Researcher: The target is a DUF4031 domain-containing protein, and the binder is a nanobody, numbered sequentially rather than by an antibody scheme.

Target: MAVYVDDMRAPYGRMVMCHMLADTDQELHAMAARIGVARRWHQKAGTPHSHYDICLSKRMKAVAAGAVEIGRPDVAALIQRKRAATANDGEA

Starting binder: QLQLVESGGGLVQAGGSMRLSCAASGSISNYVMGWHRQAPGKQRELVAAIFGDLTLYDDSVKGRFTISRDNTKNTVYLQMNSLKVEDTAVYYCARYDDDYDGLIYWGQGTQVTVSS

Predicted structure:
């Protein structure tokens, strides 16, 4: 069970943002609370695409707390695994 | 009020080295600290960031620049090696207090000019 952060983006206007994902929404919310990201930044709850939009400083804090850095292929693979798990097991 | 003061900039020949310093009037130990740069006619862009022992670099500077910090001096450094003309910019130090609310403290900047 793990929390993941995708590729960092270049600064644009007000912030530099990336996505924080996890194997489960419970793990995702626990990391968000640990690094101080408010719940309003959580998107697509209850779907394989569930994530937080996090800024640069929070991304670095997440990695320091054990989040795994992943690239675009790894994000796609994660989403596919979560999608397949939902289709096979149904809703919990 | 937090102040960040950059120093160490100037004129340097391509291939040369330069070390920038950023002195903070308050603690840096629990903050993400960063260096940004802005070349003439371009937007300000991230160069490097540091939190604890974790560092992050823009692809254009990897292997040439090193960010470091000394928490006892509240100072962040940028060691710049193998400098190129395209590294010419104003370099800004930043402390990220809460980027979601736009609370990032910036220094006034230091000019780095790389001549061929």
């Amino acid at each position: 069970m793990a929390v993941y952060v995708d590729d960092m983006r270049a600064p644009y206007g007000r912030m530099v943002m990336c996505h924080m994902l996890a194997d489960t929404d419970q793990e995702l919310h626990a990391m968000a609370a640990r690094i101080g990201v408010a719940r309003r930044w959580h998107q697509k709850a209850g779907t394989p695409h569930s994530h937080y939009d996090i800024c640069l400083s929070k991304r670095m804090k997440a990695v320091a707390a054990g989040a795994v850095e992943i690239g675009r292929p790894d994000v796609a693979a994660l989403i596919q695994r979560k999608r397949a798990a939902t289709a096979n097991d149904g809703e919990a | 009020q937090l102040q960040l003061v950059e120093s160490g900039g100037g004129l340097v020949q391509a291939g040369g080295s330069m070390r920038l310093s950023c002195a903070a009037s308050g603690s840096i130990s629990n903050y993400v600290m960063g260096w940004h740069r802005q070349a003439p006619g371009k937007q300000r862009e991230l160069v490097a960031a540091i939190f604890g022992d974790l560092t992050l670099y823009d692809d254009s500077v990897k292997g040439r620049f090193t960010i470091s910090r000394d928490n006892t001096k509240n100072t962040v450094y940028l060691q710049m090696n193998s400098l190129k003309v395209e590294d010419t910019a104003v370099y800004y130090c930043a402390r990220y207090d809460d980027d979601y609310d736009g609370l990032i403290y910036w220094g006034q900047g230091t000019q780095v000019t790389v001549s061929s």

Where is the site?

Modeller: It centres on the target's helix from L56 to A64 and a neighbouring patch around V37 and W41. All structures and binding effects here are predictions, and experiments might show otherwise.

Researcher: The first step is V32T with D101Y. Binder V32 rests on target S57 and M60, while D101 grazes target R40. True or false: the pair weakens binding.

Modeller: False; predicted binding barely shifts, so the parent sequence, our best so far, stays. T32 meets target L56 and S57. The pose moves, and Y101 settles against target W41, I54 and C55. Binder Y100 already covers that patch, which may explain the lack of gain.

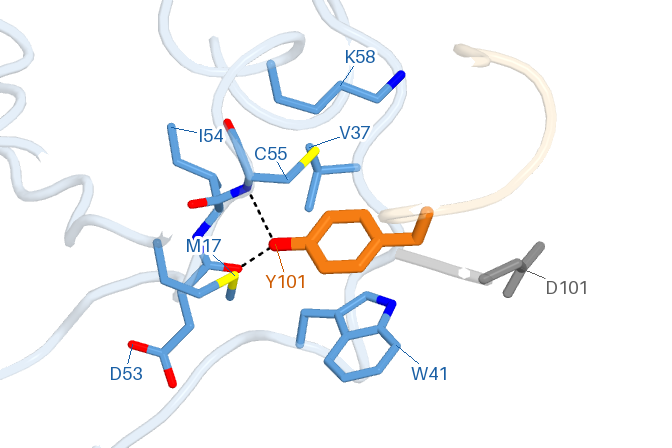
D101Y near target M17, W41 and C55, with the old binder overlaid on the new pose (old side chain gray, new orange, target blue). These views use one predicted model apiece and draw its polar contacts as dashes; the text follows the consensus of the predictions, so the two can differ.

Researcher: Binder F51 lies against target M60, K61 and A64, and D99 hydrogen-bonds to target S57. Could F51L with D99N cost some grip?

Modeller: Yes, the modelled grip loosens. In a shifted pose, the smaller L51 misses target A64, and N99 trades target S57 for a backbone bond to K58. New salt bridges elsewhere apparently don't compensate.

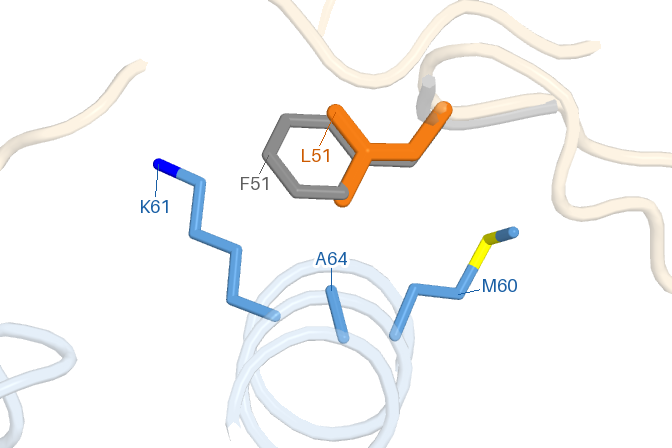
F51L beside target M60, K61 and A64.

Researcher: Suppose V32T, Y96H and Y100N come together. Binder V32 touches target S57 and M60, Y96 touches target L56 and S57, and Y100 covers the target's W41 patch. What happens?

Modeller: Predicted binding improves, and this becomes the parent sequence. The pose shifts, with T32 and H96 against target L56. N100 keeps the tyrosine's hydrogen bonds to the target backbone at D53 and C55, so the ring seems dispensable. Binder H96 and D97 gain backbone bonds to target S57, and D101 pairs with target R40. No single edit can be credited.

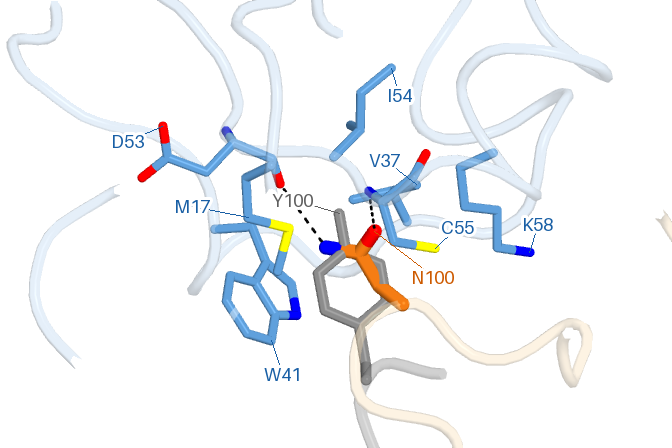
Y100N among target V37, W41, D53 and C55.

Researcher: Binder F51 now touches target M60 and K61, and D97 makes a backbone bond to target S57. Would F51Y with D97E hurt?

Modeller: No, computed binding improves, and both carry forward. Y51 reaches target A64 and E97 keeps the bond, though some contacts elsewhere lapse. Fuller coverage of the helix by the ring may help.

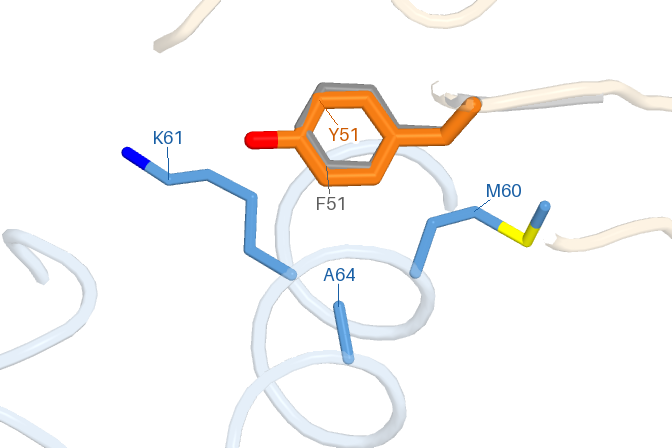
F51Y against target M60, K61 and A64.

Researcher: Next are L54V, N100D and I104V. Binder L54 touches target M60 and V63, N100 bonds to target D53 and C55, and I104 has no lasting contact. Is this variant preferable?

Modeller: Yes, it is predicted to bind better and becomes the parent sequence. D100 forms a salt bridge with target R40, taking over from binder D101, and hydrogen-bonds to target W41 and the A38 backbone. A carboxylate plausibly suits these donors and the positive charge. However, V54 also gains target A64, so credit is uncertain. V104 stays clear.

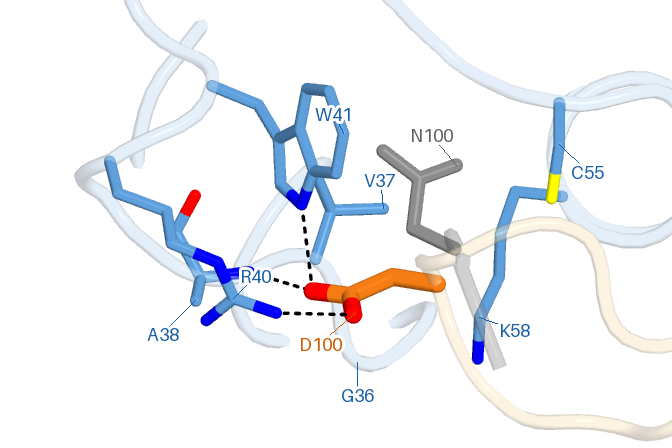
N100D among target A38, R40 and W41.

Researcher: Binder V54 sits on target M60, V63 and A64, and D100 holds target A38, R40 and W41. True or false: V54I with D100A weakens binding.

Modeller: True, and the predicted loss is large. Binder I54 keeps the same neighbours, but A100 only skims target R40 and W41. Losing the carboxylate's bonds is the likely cause.

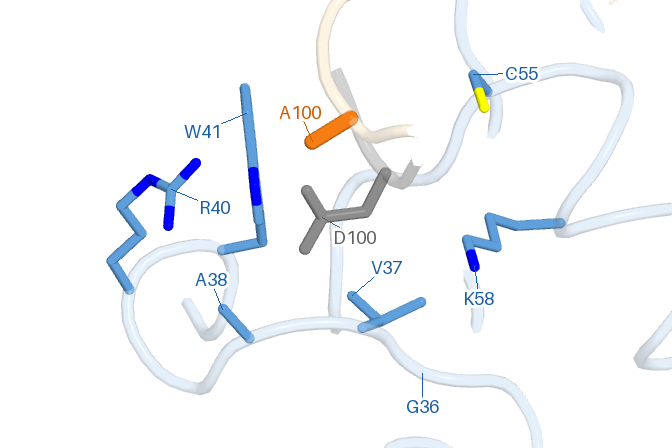
D100A near target A38, R40 and W41.

Researcher: Could T32V, D100E and D101I loosen the grip? Binder T32 touches target L56, S57 and M60, D100 bridges to target R40, and D101 brushes target M15 and W41.

Modeller: Yes, the computed grip loosens. E100 keeps the polar bonds but loses target K58, V32 loses target L56, and I101 leans on target W41. The longer acid may fit less snugly, though V32 could equally be responsible.

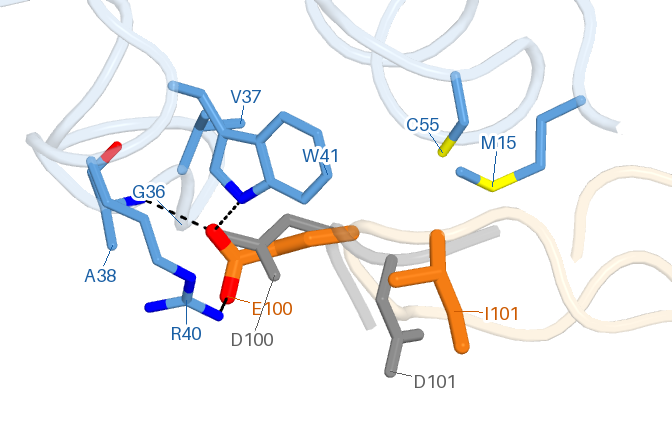
D100E and D101I near target M15, R40 and W41.

Researcher: Binder A49 touches target L56 and M60, E97 bonds to target S57, and D99 skims target C55, S57 and K58. What follows from A49L, E97Q and D99Q?

Modeller: Predicted binding weakens greatly. Q99 enters the target's W41 patch, but Q97 disengages, and binder T32, L46 and H96 all lose target L56. The bulkier L49, still on target L56 and M60, may crowd them out. Removing acids near target lysines could also matter.

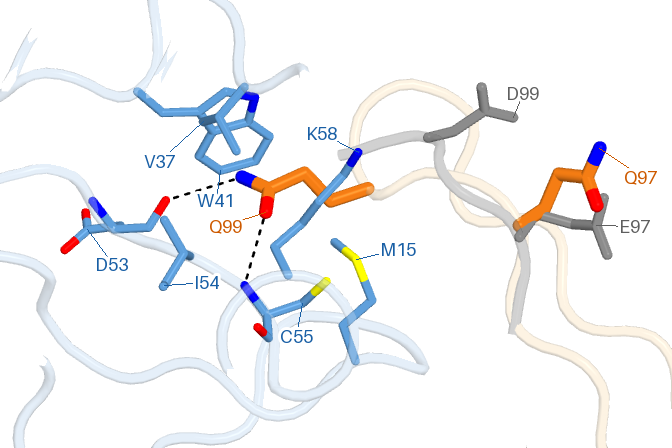
D99Q and E97Q near target W41, C55 and K58, with the old binder overlaid on the new pose.

Researcher: Binder S29 and N30, in CDR1, make no sustained contact. Would S29A with N30G hurt?

Modeller: No, binding is expected to hold steady. Neither replacement engages the target, which probably explains it, and neither is kept.

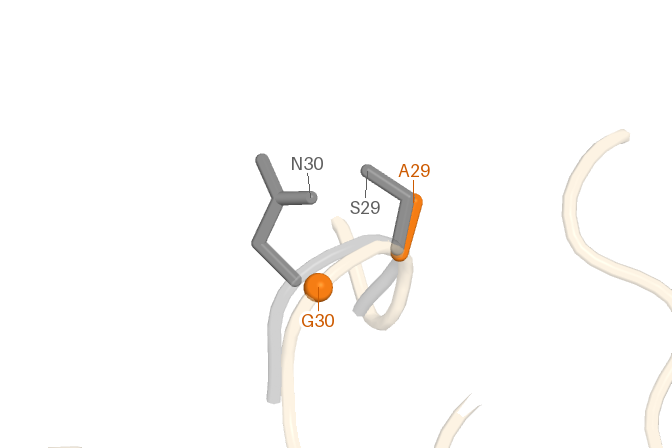
S29A and N30G, with no target residue close enough to draw.

Researcher: Would T32V, Y51F and D101S beat the parent sequence? Binder T32 and Y51 line the target helix from L56 to A64, while D101 grazes target M15 and W41.

Modeller: No, the parent sequence is predicted to bind far better. F51 keeps its neighbours and S101 makes a backbone bond to target R14, but binder V32, A49 and H96 lose target L56. Looser packing there may contribute.

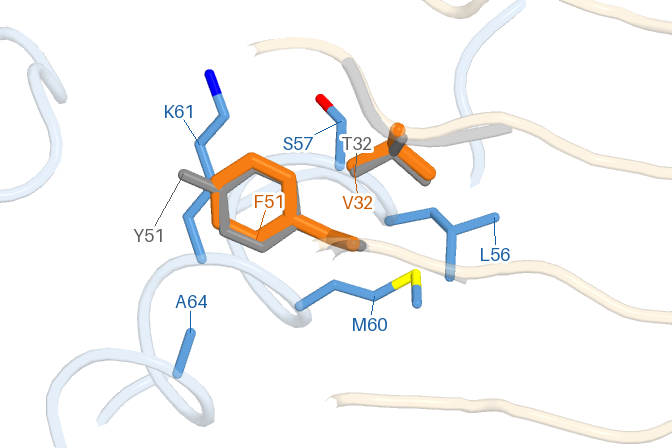
Y51F and T32V along target L56, S57, M60 and A64.

Researcher: The binder's own L56 touches target M60, and E97 bonds to target S57. True or false: L56R with E97D weakens binding.

Modeller: True, modelled binding drops sharply. R56 still touches target M60 but lies near target R59, suggesting charge repulsion. The shorter D97 hardly reaches target S57, and binder D100 slips off target V37 and K58.

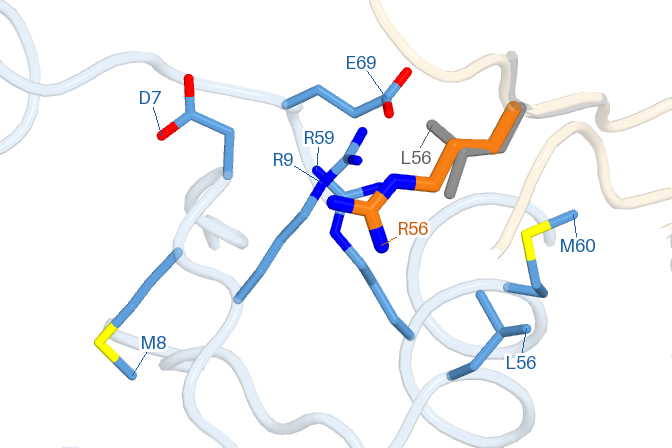
Binder L56R near target R9, R59 and M60.

Researcher: Could binder edits L56W, H96M and D100I cost grip? The old residues contact target M60, L56 and the R40 patch, respectively.

Modeller: Yes, the predicted grip loosens greatly. W56 covers target L56 and M60, but M96 only brushes target S57. I100 rests on target M17 and W41 without the aspartate's polar bonds, which hydrophobic contact seemingly cannot replace.

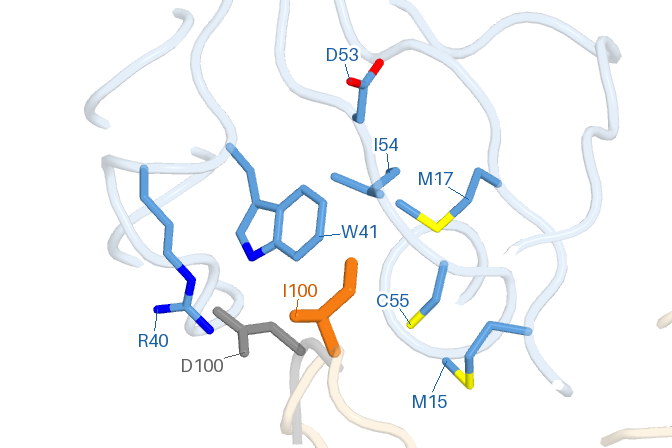
D100I near target M17, R40 and W41.

Researcher: Suppose I50Q, D98E and D100I are introduced. Binder I50 grazes target M60, D98 forms salt bridges with target K58 and K61, and D100 pairs with target R40. What happens?

Modeller: Binding is expected to weaken. Q50 and E98 preserve their predecessors' contacts, whereas I100 finds no stable partner, again pointing to the missing aspartate.

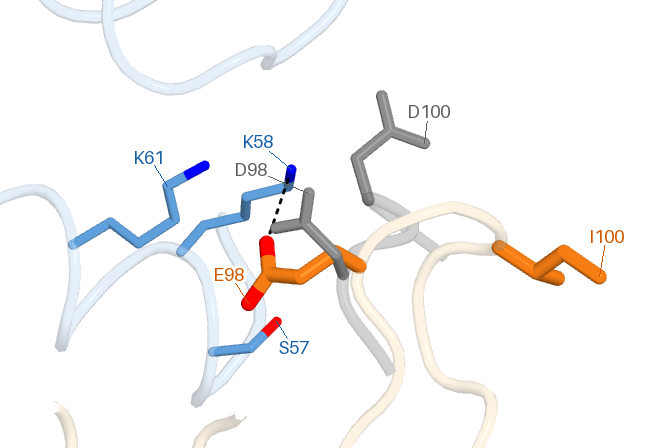
D100I and D98E with target S57, K58 and K61, the old binder overlaid on the new pose.

Researcher: Would T32V and Y51F hurt alongside D101I? Binder T32 and Y51 lie along the target helix, and D101 skims target M15 and W41.

Modeller: Yes, computed binding weakens. F51 keeps its contacts, but V32, A49 and H96 again lose target L56. The drop is smaller than with D101S, perhaps because I101 nestles against target W41.

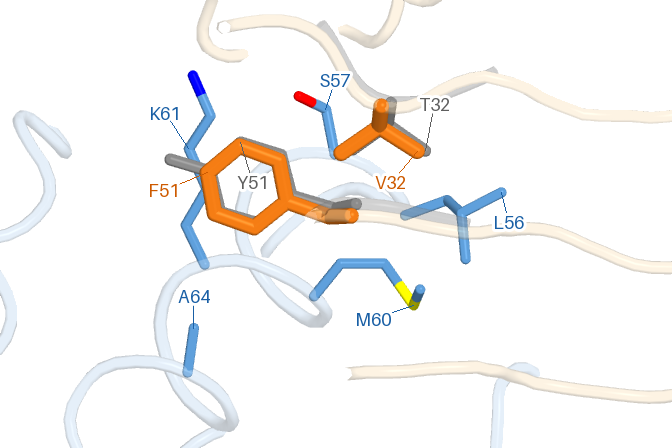
Y51F and T32V beside target L56, M60 and K61.

Researcher: Binder I50 brushes target M60, D100 holds target R40 and W41, and G102 grazes target M15 and C55. Is a variant with I50L, D100G and G102N preferable?

Modeller: No, the predictions favor the parent sequence. L50 remains marginal and N102 settles on target M15, but G100 disengages, probably because no side chain remains to bond.

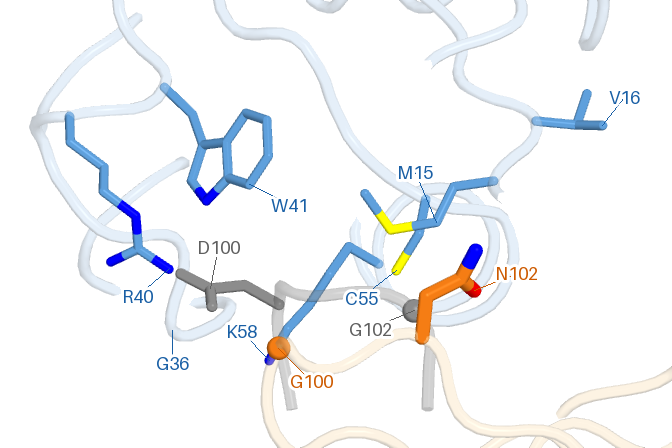
D100G and G102N near target M15, R40 and W41.

Researcher: Binder L56 touches target M60, and D99 skims target C55, S57 and K58. True or false: L56Y with D99Y weakens binding.

Modeller: False; predicted binding hardly changes, and neither is kept. Y56 adds target M8 and R59, hydrogen-bonding to the M8 backbone, while Y99 stays peripheral. Binder D98 loses its backbone bond to target K58, so gains and losses may cancel.

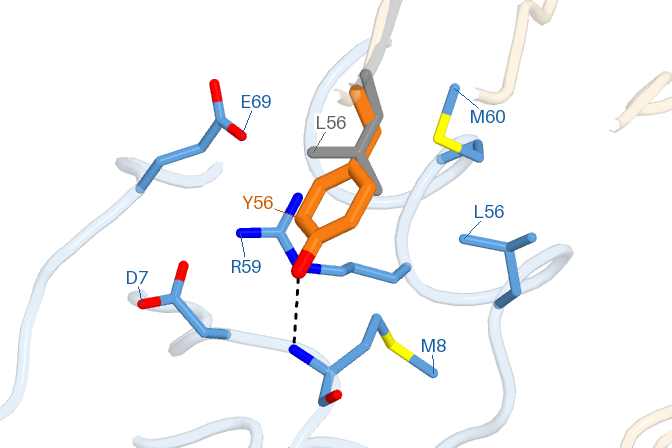
Binder L56Y near target M8, R59 and M60.

Researcher: Which design comes out best?

Modeller: The one from step five, carrying V32T, F51Y, L54V, Y96H, D97E, Y100D and I104V. It is predicted to bind far better than the start, with a confidently modelled interface.

Final binder: QLQLVESGGGLVQAGGSMRLSCAASGSISNYTMGWHRQAPGKQRELVAAIYGDVTLYDDSVKGRFTISRDNTKNTVYLQMNSLKVEDTAVYYCARHEDDDDGLVYWGQGTQVTVSS

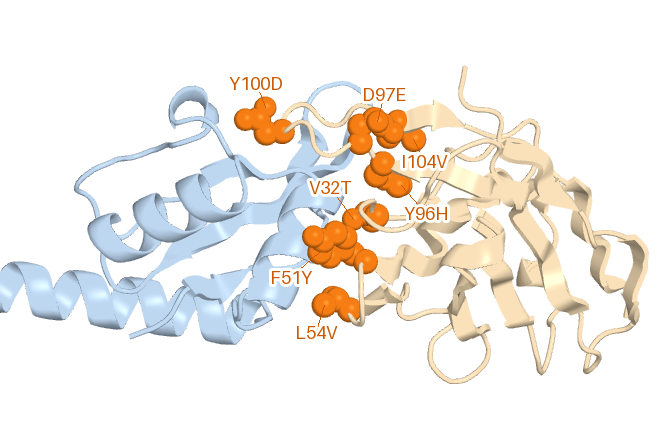
The final complex, with the target pale blue, the binder pale orange and side chains that differ from the start as orange spheres.

Researcher: What does this target want from a binder?

Modeller: The predictions favor an acidic CDR3, with aspartate at binder position 100 facing target A38, R40 and W41, and an acid at 98 beside target K58 and K61. Along the target helix, they favor compact binder residues T32, A49 and V54 and the ring of Y51, with L46 and H96 on target L56 and E97 at target S57.

They disfavor variants that replace binder D100, lose packing on target L56 or put positive charge beside target R59. Because the edits come in groups, each preference for a single residue remains an inference.